Interviewer: The target is small ribosomal subunit protein bS6 from an Omnitrophica bacterium.

Target sequence: MPAYEAMIIFRPGLGEEEQKARVSEVENILKENQAALQSSQVFGKRRLAYEINKYKEGLYYLINFSASGGAAVSRLKAACNINENVLRVLVVKKEAKSG

Starting minibinder: GLSADEEEEVKLFVLELLDAMPSKKILRDNADMLKEELKKPSIRRMFKKNGVDVDFSSKSWLKQMIRGFKKNAKSLLKDLGLSADEDFDFDDDD

In silico complex, binder last:
């Protein structure tokens, strides 16, 4: 079952309760779309590699999951794209062993 | 190799840089921030290992970095445990 890593960057002004709520939303989207969570980690606030909508910092969140098919990835990206608290979402497939 | 913390830092930067690649305007507008990140030892080591050895004293350093990154993105992603199966569509607008 393919494994993915999603980097989600939230706007930097989220308090701890807001962070937990945003993380729960992401986790629920994945679970509702047949993804298995492997890890879920708030990395913290850091300077962006480039400016997004006048923000120079973002709150970085990394989530690793596995899913067999495209639904979980598509739904996650769609939800993030309409979420005003999300500056960026990037989903990348994790490397399988060389073969 | 890099420690786990160093590898995560490099991964975050590589992902953000990959996301910026379609727009040369974004890359040019943020050149100073990119330069600072690329000079970090962990990032510089990983990039050099994967064929992206940038001469920051050159006035064309950003163009060299962009070309090298585009050429070697698959190698970088694989070193970070990420798949490079998707084609990357880079903006060619100057």
């Amino acid at each position: 079952m393919p494994a993915y890593e999603a980097m989600i960057i939230f706007r930097p002004g989220l308090g701890e309760e807001e962070q937990k709520a945003r993380v729960s939303e992401v986790e629920n989207i994945l679970k509702e779309n047949q993804a298995a969570l492997q890890s879920s980690q708030v990395f913290g606030k850091r300077r962006l590699a480039y400016e997004i909508n006048k923000y120079k910092e973002g709150l970085y969140y990394l989530i690793n999951f596995s899913a067999s098919g495209g639904a979980a990835v598509s739904r996650l990206k769609a939800a993030c794209n309409i979420n005003e608290n999300v500056l960026r979402v990037l989903v990348v497939k994790k490397e399988a062993k060389s073969g | 190799g890099l420690s786990a913390d160093e590898e995560e830092e490099v991964k975050l930067f590589v992902l953000e840089l990959l996301d910026a690649m379609p727009s040369k305007k974004i890359l040019r507008d943020n050149a100073d921030m990119l330069k600072e990140e690329l000079k970090k030892p962990s990032i510089r080591r990983m990039f050099k290992k994967n064929g992206v050895d940038v001469d920051f004293s050159s006035k064309s350093w950003l163009k060299q970095m962009i070309r090298g990154f585009k050429k070697n993105a698959k190698s970088l992603l694989k070193d970070l445990g990420l798949s490079a199966d998707e084609d990357f569509d880079f903006d060619d607008d100057d």

All structures and binding outcomes here are computed predictions, not measurements.

What does L to V at binder position 34 do?

Designer: It is predicted to be tolerated, ranking about level with the start. In this spot on helix 2, leucine and valine both only graze target A49, which may be why shortening the side chain matters so little. The starting design remains the current lead.

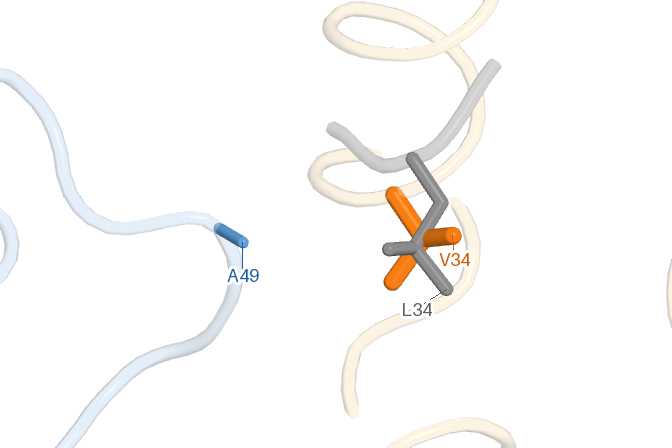
L to V at position 34 beside target A49, with the old side chain gray, the new one orange and target residues blue. These views use one predicted model apiece and draw its polar contacts as dashes; the description keeps to bonds found in a majority of the models.

Interviewer: What about L to F at position 12?

Designer: That is predicted to boost binding, and the mutant becomes the current lead. From helix 1, both side chains rest against target M7, F43, R46, Y60 and L62. Since the partners are unchanged, the larger aromatic ring probably fills this mostly hydrophobic patch more completely.

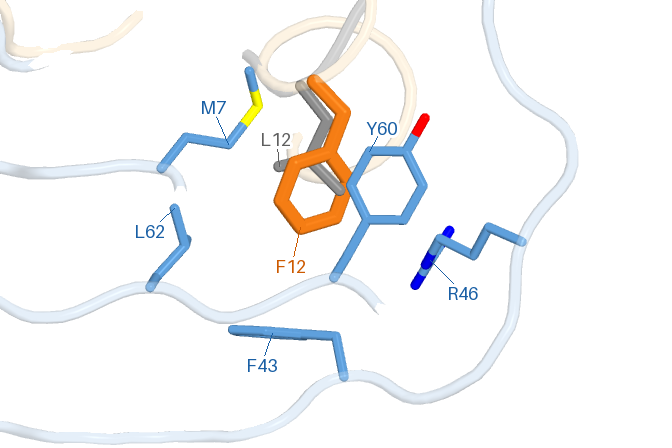
L to F at position 12 among target M7, F43, R46, Y60 and L62.

Interviewer: And L to V at position 34 together with D to V at position 85?

Designer: The pair ranks higher, so both swaps carry forward. Binder V34 still only brushes target A49. In the binder's loop, D85 has no stable partner, whereas V85 settles against target Y4, V91 and V92. Binder L27 also gains contact with target Y50. The new hydrophobic foothold is a plausible explanation, but the swap at 85 is not tested alone, so the credit stays with the pair.

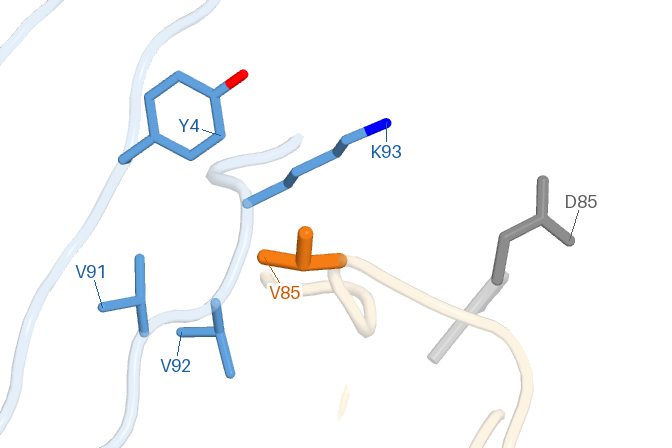
D to V at position 85 near target Y4, V91, V92 and K93, with the old binder overlaid on the new pose.

Interviewer: How does M to L at position 33 fare?

Designer: Predicted affinity falls, and methionine stays. On helix 2, it reaches target A49, Y50 and K56, while leucine meets R47 instead. Binder E16 and L27 also stop packing against target Y50. A flexible, unbranched chain may suit this target loop better.

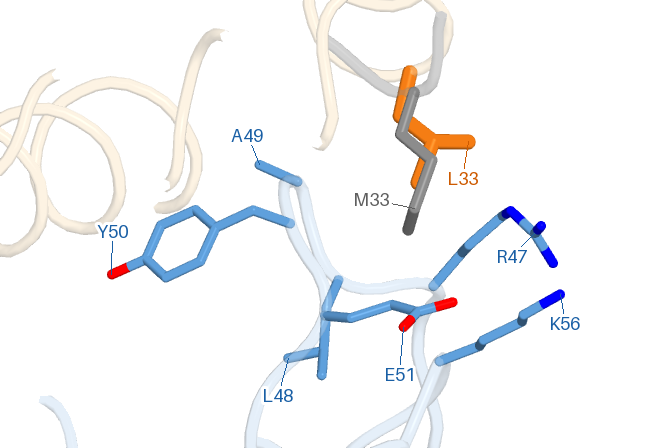
M to L at position 33, with target R47, A49, Y50 and K56.

Interviewer: What happens with E to I at position 16?

Designer: The mutant is inferior by the score. Binder E16, on helix 1, lies against target I9, A49, Y50 and Y60, and hydrogen-bonds to Y60 and the A49 backbone. Isoleucine keeps only the packing and a backbone hydrogen bond with Y50. Its side chain cannot accept hydrogen bonds, which likely contributes to the drop.

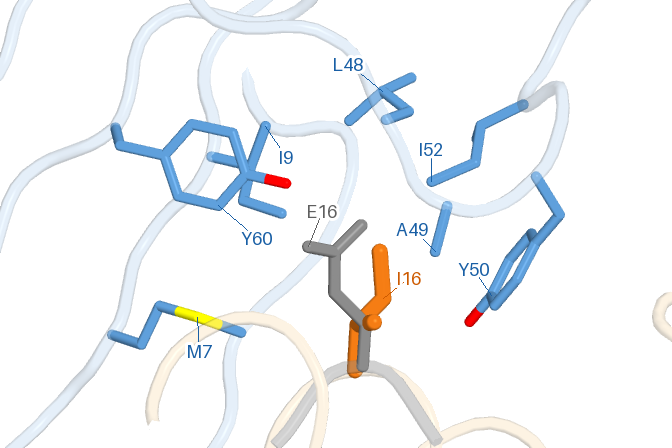
E to I at position 16, with target I9, A49, Y50 and Y60.

Interviewer: And E to K at position 9?

Designer: It ranks lower than the current lead. Either residue at this helix 1 site only skims target R46, though binder E16 loses its packing against target Y50 in the mutant. A positive charge near arginine could be unfavorable, but the direct contacts do not settle the cause.

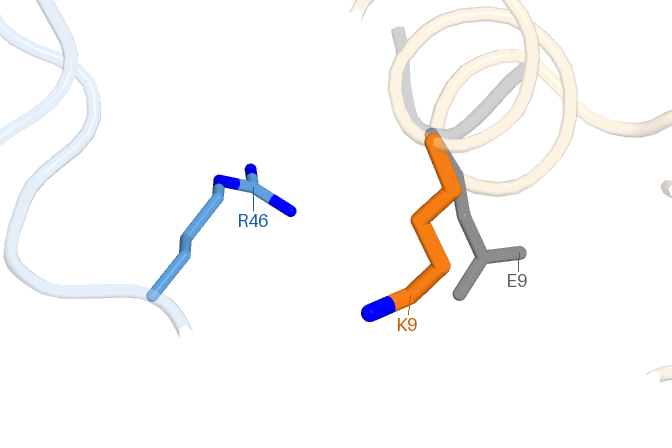
E to K at position 9 beside target R46.

Interviewer: What does M to W at position 33 do?

Designer: It is predicted to diminish binding sharply. Tryptophan lies against target R47, L48 and A49 and hydrogen-bonds to the L48 backbone, but gives up methionine's contacts with Y50 and K56. As with leucine here, binder E16 and L27 lose packing against target Y50, and binder N30 against target E51. Both replacements seem to disturb the fit around that loop.

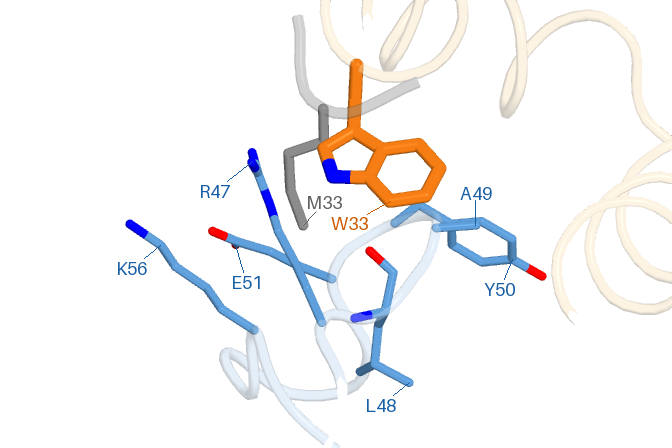
M to W at position 33, with target R47, L48, A49, Y50, E51 and K56.

Interviewer: How about F to M at position 12?

Designer: This swap is predicted to be damaging. Methionine retains target M7, F43, R46 and Y60 but misses L62, and binder L18 loses target L90. The slimmer chain presumably covers the patch less well than the ring, which is kept.

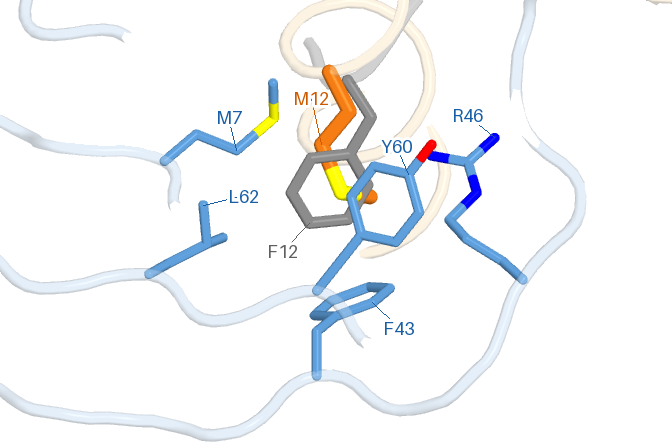
F to M at position 12 among target M7, F43, R46, Y60 and L62.

Interviewer: And K to V at position 11?

Designer: Predicted affinity falls. Binder K11, on helix 1, leans on target E5 and forms a salt bridge with it. Valine is short and uncharged and hardly reaches E5, so the missing charge pair is the likely cost.

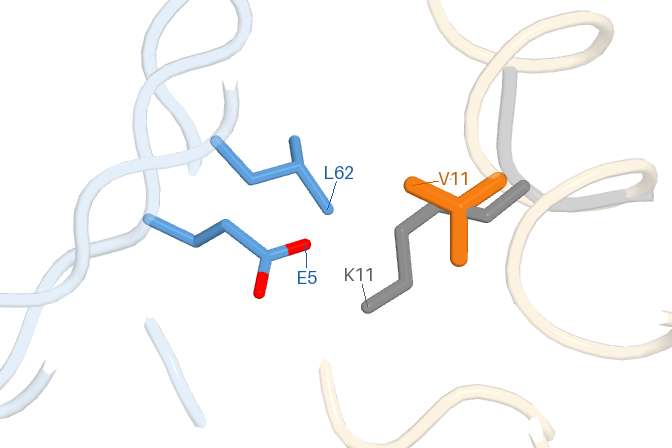
K to V at position 11, with target E5 and L62.

Interviewer: What comes of D to M at position 19?

Designer: It is predicted to be advantageous and joins the current lead. Aspartate at this helix 1 position forms a salt bridge with target R88. Methionine gives that up, but still lies along R88 and adds target M7 and L90. Covering these nonpolar strand residues appears to be worth more than the charge pair.

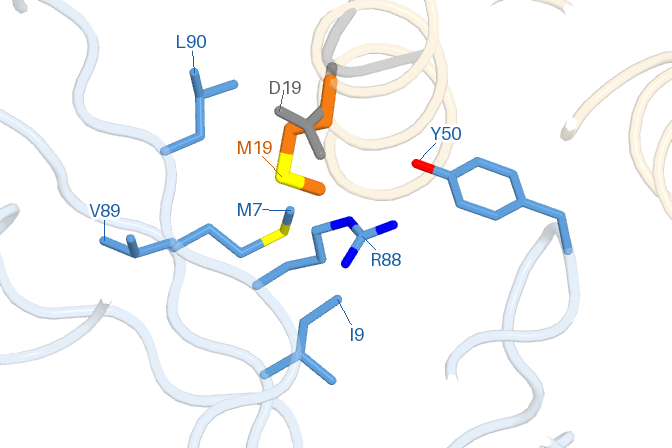
D to M at position 19, with target M7, R88 and L90.

Interviewer: With that in place, what about F to L at position 12?

Designer: Going back to leucine ranks lower. It touches target R46, Y60 and L62, but in this background loses M7 and F43. The salt bridge from binder E8 to target R46 goes too. This again suggests that the patch favors phenylalanine's broad ring.

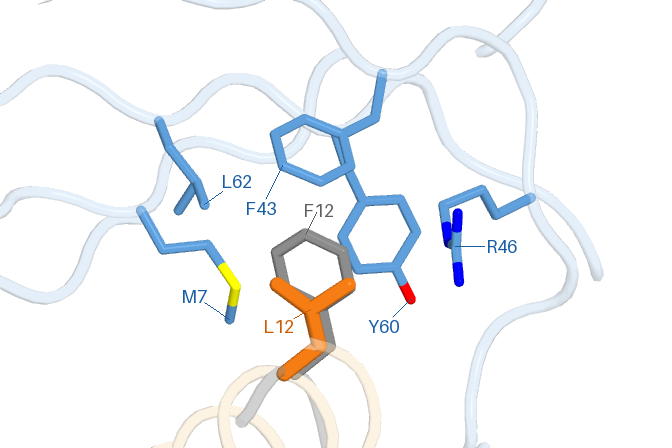
F to L at position 12 among target M7, F43, R46, Y60 and L62.

Interviewer: How does K to E at position 11 compare?

Designer: It is inferior by the score. The salt bridge to target E5 gives way to neighboring negative charges, and binder M19 loses target M7. Taken with the valine result, this points to a preference for positive charge here.

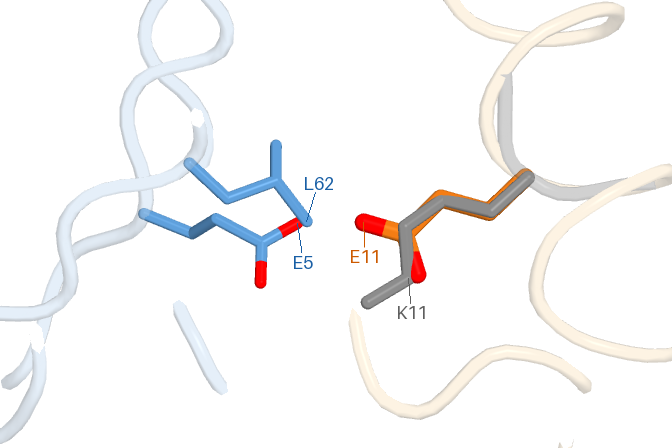
K to E at position 11, with target E5 and L62.

Interviewer: And E to L at position 16?

Designer: Predicted affinity falls steeply. Leucine touches only target Y60, and glutamate's hydrogen bonds to A49, Y50 and Y60 all disappear. Along the same helix, binder E8 loses target F43 and R46, and binder F12 loses target L62. Since both hydrophobic replacements rank lower, glutamate's polar bonds probably help seat helix 1.

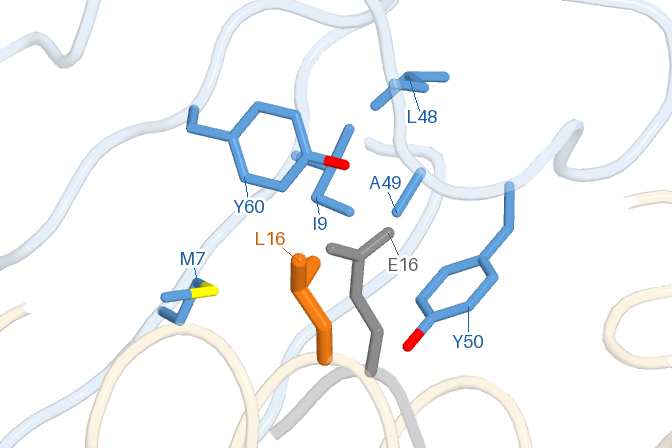
E to L at position 16, with target I9, A49, Y50 and Y60.

Interviewer: What does I to M at position 26 do?

Designer: It is predicted to diminish binding. Isoleucine on helix 2 sits against target Y50, and methionine keeps that contact while adding target R88. The contacts do not explain the decline, and the current lead keeps isoleucine.

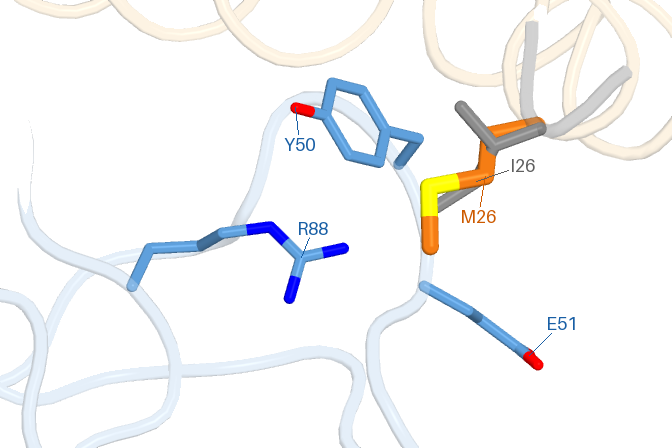
I to M at position 26, with target Y50, E51 and R88.

Interviewer: What about E to Q at position 36?

Designer: The ranking is essentially unchanged, and the swap is not carried forward. In the current lead, this helix 2 glutamate makes only glancing contact with target R47, and glutamine finds no lasting partner. The charge seems to contribute little in this pose.

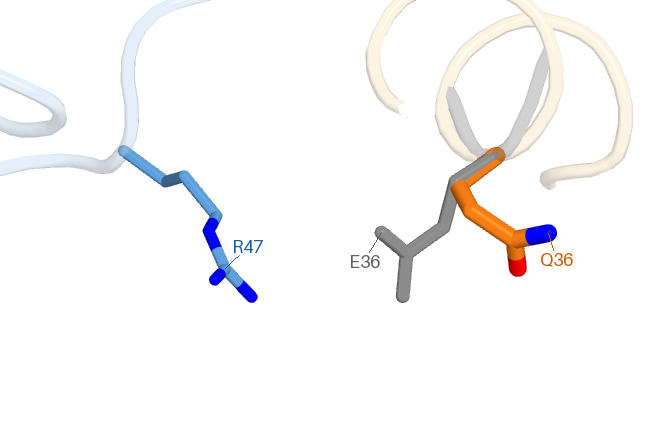
E to Q at position 36 beside target R47.

Interviewer: And A to L at position 84?

Designer: That mutant is superior by the score and becomes the current lead. Both residues at this loop site scarcely reach target K93, so direct contact does not account for it. Elsewhere, binder L15 gains target V92 and binder M19 gains target I9 and V89, while binder E86 loses a salt bridge with target K77. The benefit may come indirectly, from a shift in the pose.

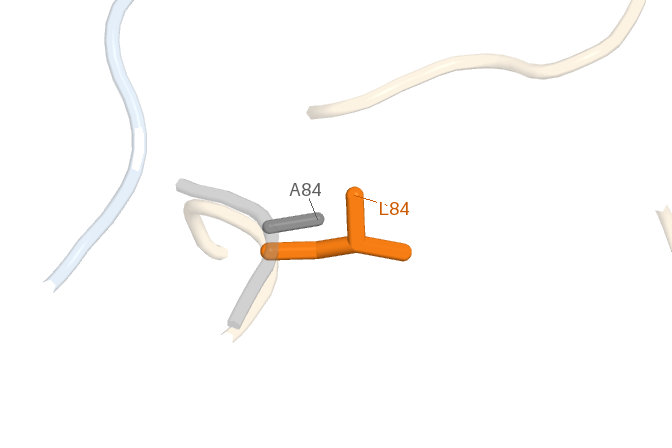
A to L at position 84, with no target residue near enough to be drawn.

Interviewer: How does A to F at position 20 fare?

Designer: It is predicted to be severely damaging. Alanine on helix 1 tucks against target Y50, whereas phenylalanine meets I9, I52 and R88 instead. Meanwhile binder E8 loses target F43 and its salt bridge with R46, and binder F12 loses target L62. The bulky ring may lever the helix out of place, and alanine stays.

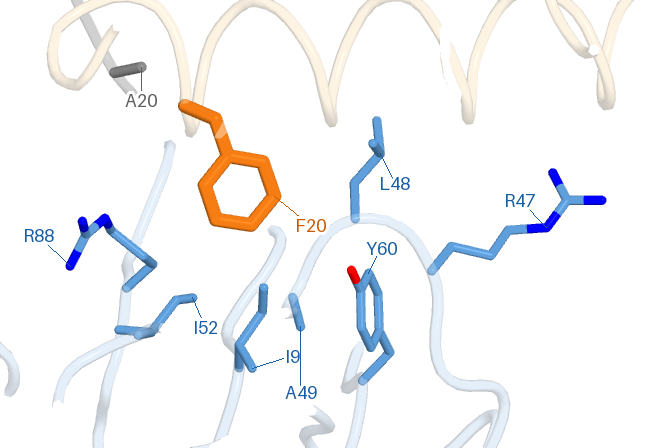
A to F at position 20, with target I9, I52 and R88.

Interviewer: Which design ranks highest overall?

Designer: The one carrying L to F at position 12, D to M at 19, L to V at 34, A to L at 84 and D to V at 85. It ranks far higher than the start, and its interface is predicted with confidence.

Final sequence: GLSADEEEEVKFFVLELLMAMPSKKILRDNADMVKEELKKPSIRRMFKKNGVDVDFSSKSWLKQMIRGFKKNAKSLLKDLGLSLVEDFDFDDDD

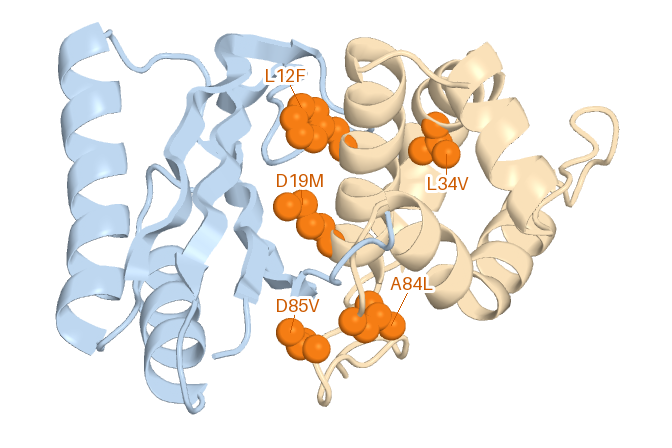
The final complex, with the target pale blue, the binder pale orange and side chains that differ from the start as orange spheres.

Interviewer: What does this target want from a binder?

Designer: The predictions favor hydrophobic cover across the target's strands. Binder F12 sits among target M7, F43, R46, Y60 and L62, where it outranks leucine and methionine. Binder L15 and M19 extend that cover toward target I9, L90 and V92. The binder's loop adds backbone hydrogen bonds from G81 and S83 to target E95 and K93, with binder V85 against target Y4 and V92. Leucine is favored at binder position 84, though the reason is unclear.

They also favor specific polar partners: lysine at binder position 11 opposite target E5, and glutamate at 16 to hydrogen-bond with target Y60 and the A49 backbone. Around target Y50, the preferred binder residues are a small alanine at 20, isoleucine at 26 and a flexible methionine at 33. The conservative swaps at 34 and 36 make little difference on their own.

By these predictions, a binder should avoid hydrophobic replacements at 16, large rings at 20 or 33, leucine at 33, lysine at 9 and loss of the positive charge at 11. A side chain that gains contacts of its own can still rank lower, especially when its neighbors lose theirs.